# Fitting a helical minibinder to RuvC

A surface that mixes charged and greasy side chains poses a chemical problem: a binder must cover the nonpolar patches without stranding the polar groups around them. Our site, on the crossover junction endodeoxyribonuclease RuvC from Bdellovibrionales, is such a surface, with methionines and a phenylalanine among lysines, arginines and glutamines. All structures and outcomes here are a model's predictions, and none has been tested by experiment.

Target sequence: MIILGIDPGSRFLGYGVVSVQGTKMTPIDYGVLKFDPDVPLSERLQSIGLGVRELFDRYKPEHLSLEKIFLGKNADSAFKMGHARGVVIYESLLANCKVYEYATRVVKKGITGNGGAEKEHVRLVVRNMLQIGPVKSLDASDALAMACFHATQLRMIDLKQRSKQQELA

Starting binder, 73 residues: MTAQEILDELEREIDELAERIVALEKKGDEDDEEEIEDLIYRLSNTPMYYNALLYAKENENEEEIDFYIKYFQ

In silico complex, binder last:
């Protein structure tokens, strides 16, 4: 199974790609899509959509892992992130990729044991466990963390789906 | 225990944790909510530990293998 993690932004979009076979997680790729800040948001959203579509075409992920939106005090930043995120979800569904969302605190607790952990600690744990060298982009590192966390949930997700099928039979 | 024996035990633990969570959620008892949260944390952490030990074994890094074996016990 291929999992795509995305850290959405209107200027920088982090991505991380993890292959899962049984319990083994294999980092396949990671990086950042960059978009011109001098271009209006509406035109940047088109570029975001095309860039994300290329990710889906290249890696053909079955699941997308996203962080749940938390609306902070900066409404302008939250607004732009919401637009970028909406484009990502739209492209995912067009590619028949299922969307899964996780609260930041849940991801931090699952990876580090501490829901209040610093993001730097989360990045270090993921990097060390998967034996990845330093990841220059924080956005790519955060996207990898989202993919890895979702991978830890797959056994439970599969059992819930099998349990529903047995109930109907 | 060898590294492979620990990896096999971690696979069994992942299955047991997942089954227990699903069973408790299906029961729907509000008194189980704190237990379910603790199980979900353990389920999230166990595959991470599995992969750390697996990569240490595949890379033949004996210091890391010994570290994770001692940590498991």
């Amino acid at each position: 199974m291929i999992i795509l993690g995305i850290d959405p932004g209107s200027r920088f979009l982090g991505y991380g790609v993890v292959s899962v076979q049984g319990t083994k997680m294999t980092p396949i790729d990671y990086g950042v899509l960059k978009f011109d800040p001098d271009v209006p948001l509406s035109e940047r959203l088109q570029s975001i959509g095309l860039g994300v579509r290329e990710l889906f075409d290249r890696y053909k992920p079955e699941h997308l892992s996203l962080e749940k939106i938390f609306l902070g005090k900066n409404a302008d930043s939250a607004f732009k992130m919401g637009h970028a995120r909406g484009v990502v979800i739209y492209e995912s569904l067009l590619a028949n990729c299922k969307v899964y969302e996780y609260a930041t605190r849940v991801v931090k607790k699952g990876i580090t044991g501490n829901g209040g952990a610093e993001k730097e600690h989360v990045r270090l744990v993921v990097r060390n466990m998967l034996q990845i060298g330093p990841v220059k982009s924080l956005d790519a590192s955060d996207a990898l963390a989202m993919a890895c966390f979702h991978a830890t949930q797959l056994r439970m997700i599969d059992l819930k789906q099998r349990s529903k099928q047995q109930e109907l039979a | 225990m060898t590294a492979q024996e620990i990896l096999d035990e971690l696979e069994r633990e992942i299955d047991e944790l997942a089954e227990r969570i699903v069973a408790l959620e299906k029961k729907g008892d509000e008194d189980d909510e704190e237990e379910i949260e603790d199980l979900i944390y353990r389920l999230s952490n166990t595959p991470m530990y599995y992969n750390a030990l697996l990569y240490a074994k595949e890379n033949e890094n004996e210091e890391e293998i010994d570290f994770y074996i001692k940590y498991f016990q």

The binder's first helix lies along the target's R155, M156, L159 and K160. Its second helix runs from the target's K109 and G110, past T152 and M129, to a loop and strand carrying T23, K24 and M25. Each mutant is built on the running best and compared with it. Swaps always refer to the binder.

## The middle of the second helix

The first mutant combines E25K and S44D, and computed binding goes down sharply. In the starting binder, E25 forms a salt bridge with the target's K160, while S44 rests on the target's G110 and hydrogen-bonds to its Q153. The mutant cannot be placed with confidence, so its contacts are unknown. Lysine facing lysine and a carboxylate in a close-fitting spot are both plausible liabilities.

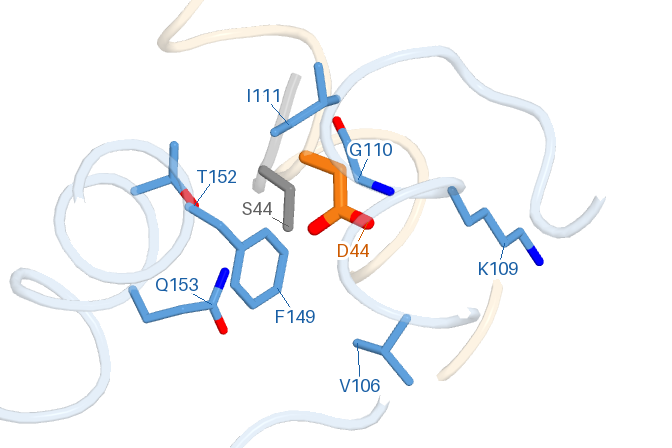
S44D, with the mutant laid onto the earlier design's pose, near the target's G110, F149 and Q153; in close-ups the old side chain is gray, the new one orange and target residues blue. Dashes in these pictures mark polar contacts in a single prediction; the text follows the consensus of the predictions, so the two can differ.

With Y41I and A52L, predicted binding is improved. Binder Y41 lies against the target's K109 and G113, and isoleucine keeps only K109. Binder A52 touches the target's M129, and the longer leucine also reaches N128. Fuller nonpolar cover of that methionine may help, though the swaps cannot be judged separately. This mutant becomes the running best.

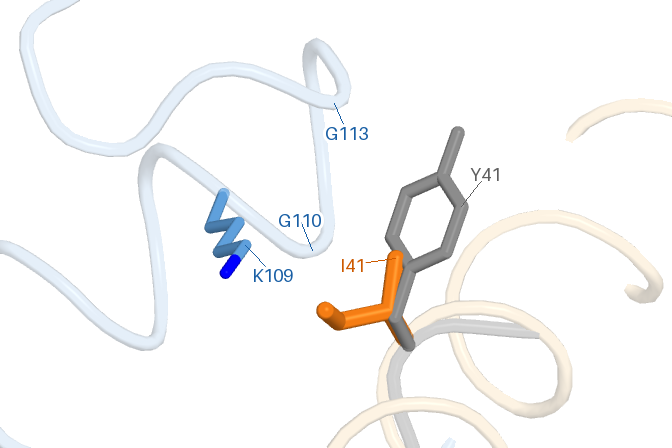
Y41I beside the target's K109, G110 and G113.

Next come S44A and N45R, which make the design more likely to bind, by the model. Alanine gives up serine's hydrogen bond to the target's Q153 but stays against G110 and F149, where a methyl group seems well suited. Binder N45 only grazes the target, whereas arginine lies over the target's G110 and hydrogen-bonds to the backbone of I111. Binder E37 also gains a salt bridge with the target's R105. Both swaps are carried forward, and this design stays the running best until another replaces it.

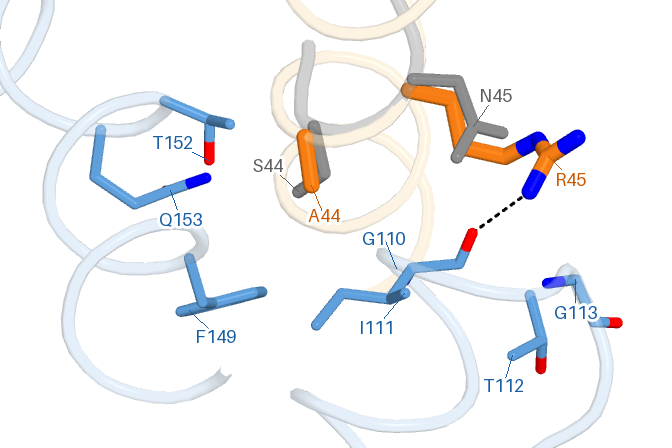
S44A and N45R with the target's G110, I111, F149 and Q153.

R45G with N51G greatly reduces predicted binding. Glycine at 45 loses arginine's bond to the target's I111. Glycine at 51 loses asparagine's hydrogen bonds to the backbone of the target's T23 and M25, and holds no lasting contact. Glycine also tends to destabilize helices, so the cost may lie in the fold as well as the interface.

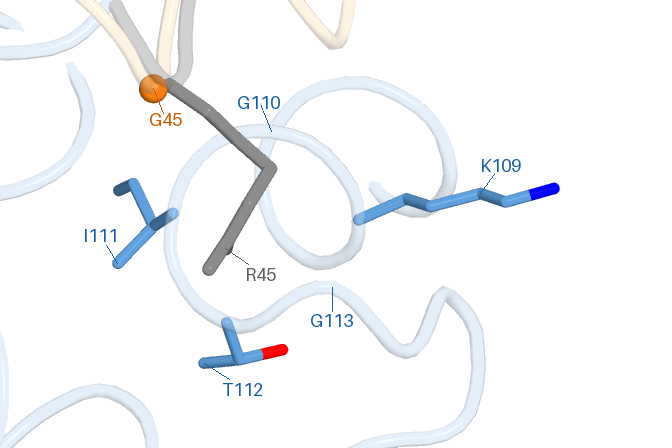
R45G near the target's G110, I111 and T112.

The mutant carrying E19N and A44L is far less likely to bind, by the model. In the running best, E19 leans on the target's L159 and A44 sits against its G110 and F149. No reliable arrangement emerges for the mutant. A target glycine lets a helix come very close, so leucine may simply not fit, although the swap at 19 could contribute.

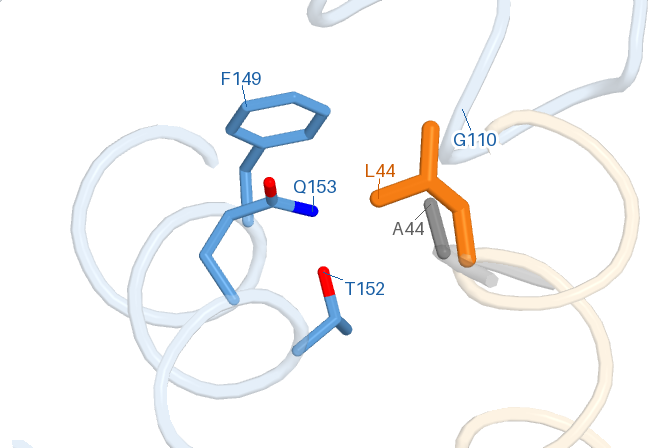
A44L among the target's G110, F149, T152 and Q153.

## The target's strand and the M156 patch

After N51S and Y55I, computed binding goes down steeply. Serine keeps the hydrogen bond to the target's M25 backbone but loses asparagine's bond to T23. Binder Y55 also bonds to the M25 backbone and touches the target's K24 and Q131; isoleucine keeps only K24. Backbone groups at a strand edge need polar partners, and this mutant probably supplies too few.

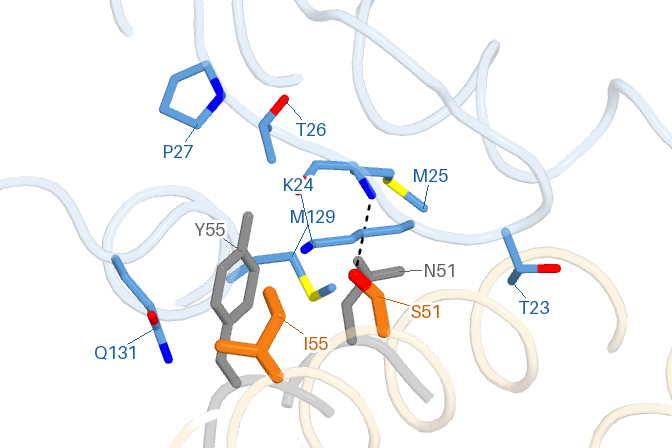
N51S and Y55I beside the target's T23, K24, M25 and Q131.

Pairing E25Q with L43Q also brings a large drop in predicted binding. Binder position 25 trades its salt bridge with the target's K160 for a neutral hydrogen bond. Binder L43 rests against the target's Q153, while glutamine only skims that residue and the nearby M156. Weaker charge pairing and the loss of a nonpolar side chain could each matter.

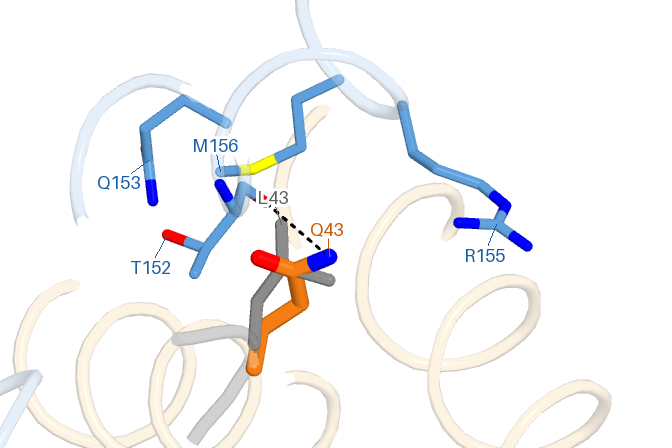
L43Q near the target's T152, Q153, R155 and M156.

A18I and E58W together leave the design much less likely to bind, by the model. Isoleucine meets the same target residues as alanine, R155 and M156, but binder E19 and V22 lose touch with the target's L159. This suggests that extra bulk props the first helix away. Tryptophan, meanwhile, replaces E58's salt bridge to the target's K24 with simple contact.

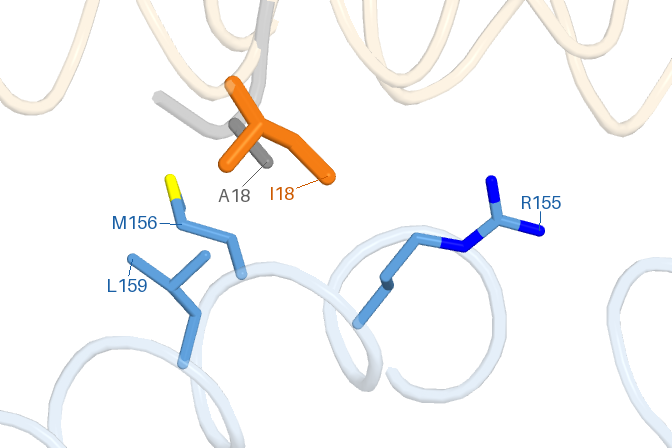
A18I facing the target's R155, M156 and L159.

## Around the target's M129 and K109

Predicted binding is reduced by M48W with Y55Q. Binder M48 touches the target's I111 and M129, and tryptophan extends to V125 and C148. Glutamine at 55 leaves the target's K24 and M25 to hydrogen-bond with Q131 and the backbone of M129. These contacts look reasonable and do not explain the decline.

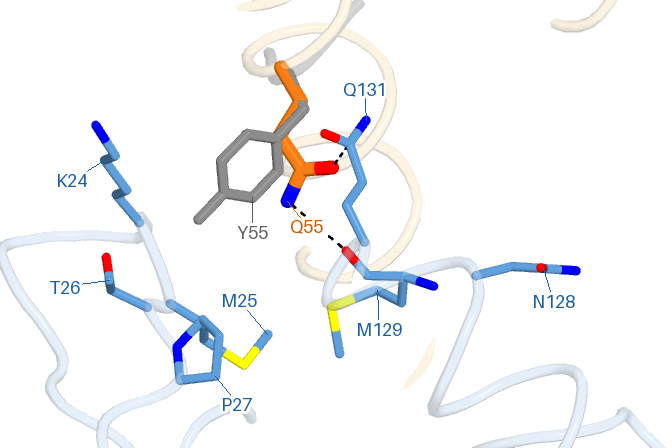
Y55Q between the target's K24, M25, M129 and Q131.

For K26V with L52I, predicted binding is essentially unchanged. In this running best, K26 merely brushes the target's S163, so little is lost when valine drifts out of contact. Isoleucine at 52 covers the target's M129 as leucine does, suggesting that either shape serves. Neither swap is kept.

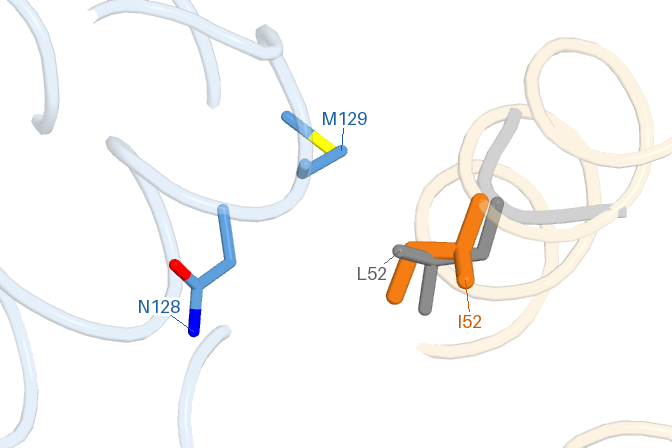
L52I next to the target's N128 and M129.

K26D and I41W send computed binding down. Aspartate, like lysine, hardly meets the target's S163, and tryptophan, like isoleucine, lies on its K109. Nearby, however, binder E37 loses its salt bridge to the target's R105, and binder I40 and L43 part from its Q153. The large ring may shift this end of the helix, though the charge reversal at 26 cannot be ruled out.

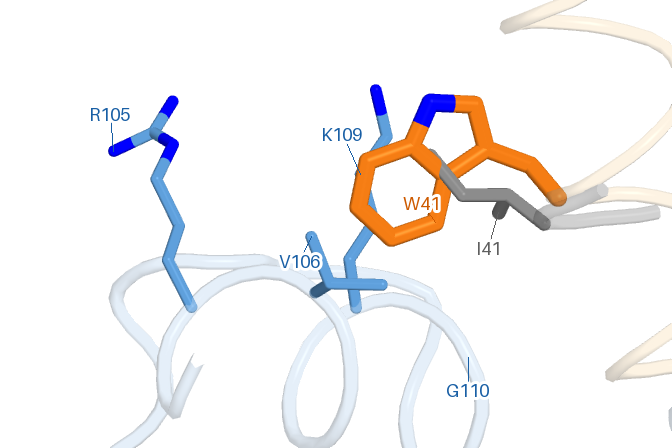
I41W near the target's R105, V106 and K109.

## The first helix and the rim

With A18E and E37M, the design is far less likely to bind, by the model. Before the swaps, A18 nestles against the target's R155 and M156, and E37 pairs with its R105 and touches V106. Afterwards the model settles on no trustworthy complex. Methionine cannot form that salt bridge, and glutamate may be too large for position 18, even with an arginine close by.

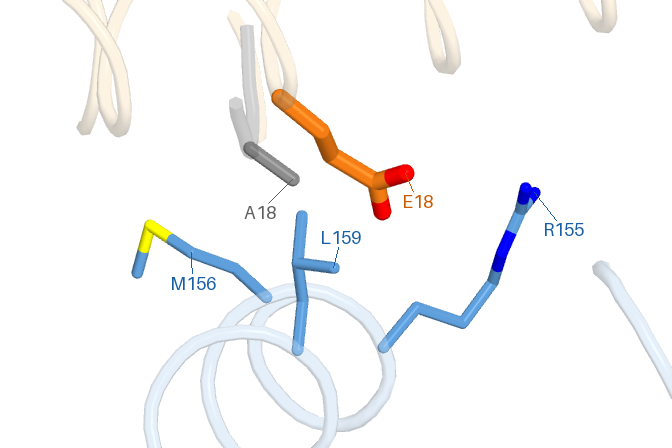
A18E by the target's R155, M156 and L159.

I21E plus L54Y lowers predicted binding by a wide margin. Glutamate keeps isoleucine's contact with the target's M156 and adds a salt bridge to K160, but it puts a charge against a greasy side chain. Tyrosine touches the target's K24 as leucine does, yet binder Y55 and E58 both lose that lysine. A new salt bridge does not guarantee a better design.

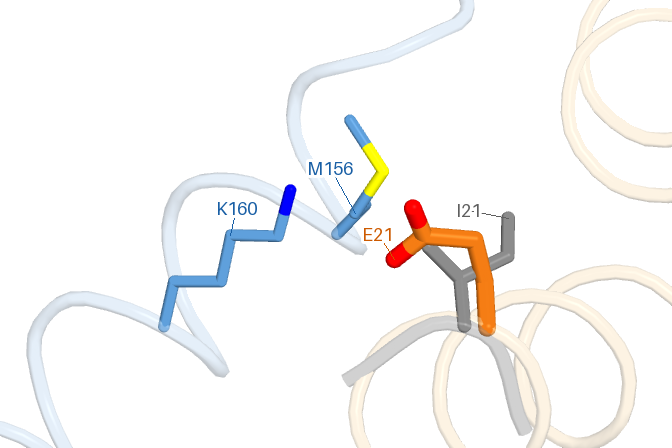
I21E with the target's M156 and K160.

Y50F and E58M leave computed binding about where it was. Phenylalanine lies against the target's T23 just as tyrosine does, so the hydroxyl appears dispensable. Methionine stays on the target's K24 without glutamate's salt bridge. That exposed charge pair seems to be worth little, which makes its loss an unlikely explanation for the earlier E58W mutant's result. The running best stands.

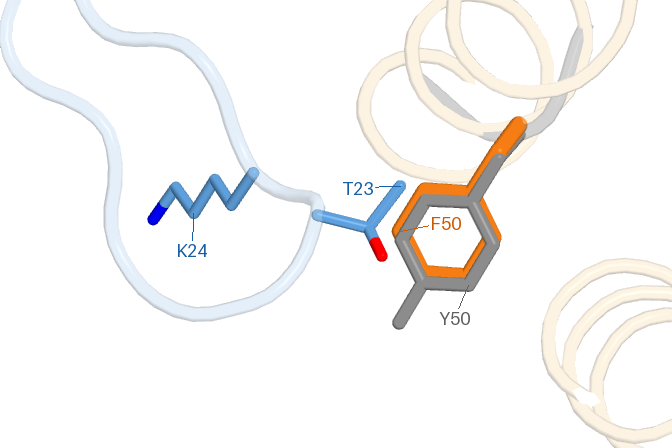
Y50F beside the target's T23 and K24.

Computed binding goes down heavily with V22Y and L43W. Tyrosine adds the target's S163 to valine's partners, L159 and K160, and tryptophan reaches past the target's Q153 to R155 and M156. But binder A18 loses its hold on those same R155 and M156, and binder E37 its bridge to the target's R105. The rings probably act as wedges, gaining contacts at their neighbors' expense.

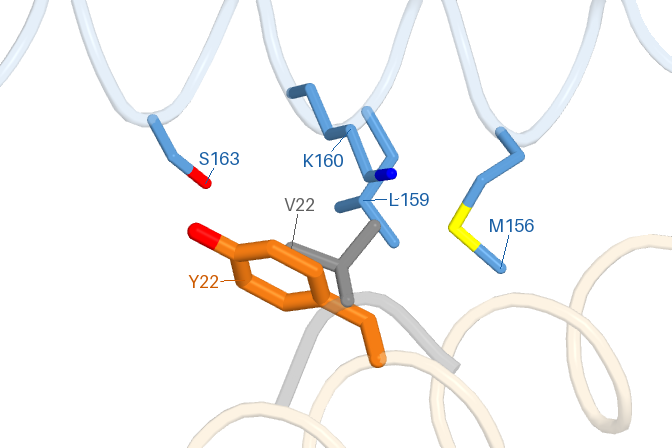
V22Y against the target's L159, K160 and S163.

## The second helix from T152 to Q131

With P47V and Y55N, computed binding goes up. Valine touches the target's T152 as proline does, but restores a backbone NH that may steady the helix, and binder A44 and M48 now reach T152 too. Asparagine gives up tyrosine's contacts with the target's K24 and M25 and hydrogen-bonds to Q131 and the M129 backbone. Glutamine made those same bonds in a mutant that fared worse, so they may not be the whole story. This becomes the running best.

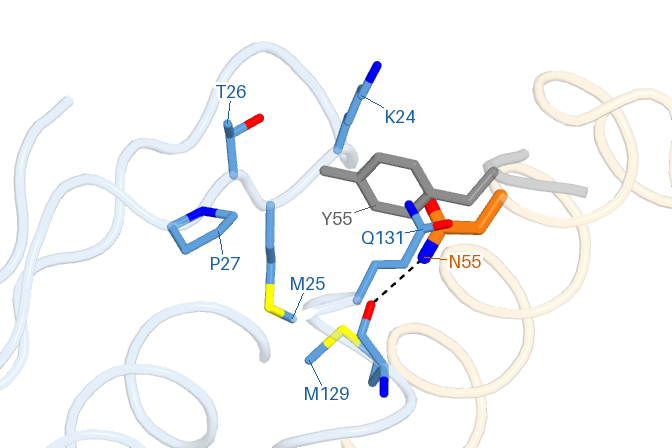
Y55N among the target's K24, M25, M129 and Q131.

V47P with N55L reduces predicted binding. Proline still meets the target's T152, but binder A44 no longer does. Leucine stays beside the target's Q131 and cannot make asparagine's hydrogen bonds. Both positions change together again, so their shares remain unresolved.

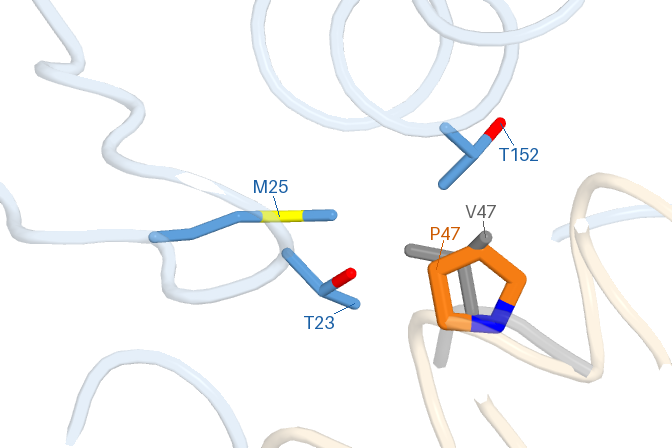
V47P near the target's T23, M25 and T152.

The combination of N51A and L54I is less likely to bind, by the model. Alanine loses asparagine's bonds to the backbone of the target's T23 and M25 and only just reaches T23. Isoleucine slips off the target's K24, which leucine touches. As in the earlier mutants at 51, binder E11 also loses its links to the target's T23 and R155, hinting that N51 holds this corner in place.

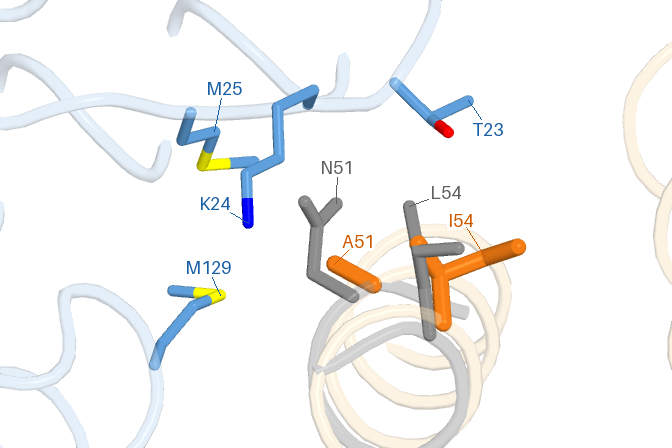
N51A and L54I with the target's T23, K24, M25 and M129.

## What the target asks of a binder

The best design overall carries Y41I, S44A, N45R, P47V, A52L and Y55N. Its predicted binding is greatly improved over the start, and its interface is modelled with confidence.

Final binder: MTAQEILDELEREIDELAERIVALEKKGDEDDEEEIEDLIIRLARTVMYYNLLLNAKENENEEEIDFYIKYFQ

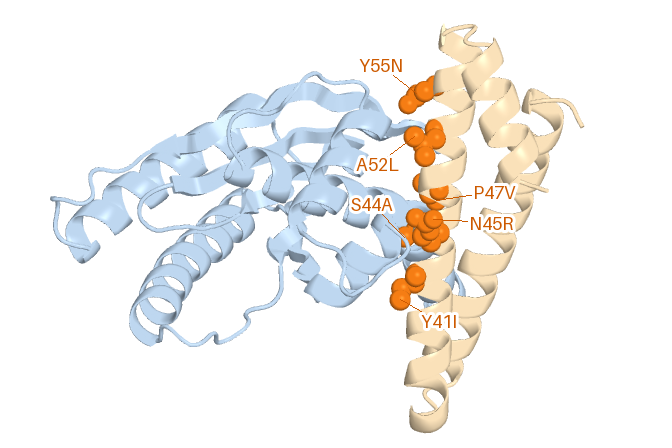
The whole final complex, with the target pale blue, the binder pale orange and side chains that differ from the start as orange spheres.

Because every mutant changes two positions, the preferences that follow are inferences. The predictions favor small side chains where the helices approach closely: alanine at binder position 44, against the target's G110 and F149, and at 18, against its R155 and M156. Around these they favor medium-sized nonpolar residues, with binder I21 and V22 on the target's M156 and L159, I41 on its K109, L43 on its Q153, V47 on its T152, and M48 with leucine or isoleucine at 52 on its M129.

The favored polar side chains reach the target's backbone: binder R45 to I111, N51 to T23 and M25, and N55 to M129. Binder E11, D15, E25 and E37 supply acidic partners for the target's R155, K160 and R105. Binder positions 50 and 58 appear more tolerant, as does 26 toward valine.

The predictions argue against bulk or charge at 18 and 44, charge at 21, large rings at 22, 41, 43 and 48, and shortening or removing the side chain of N51.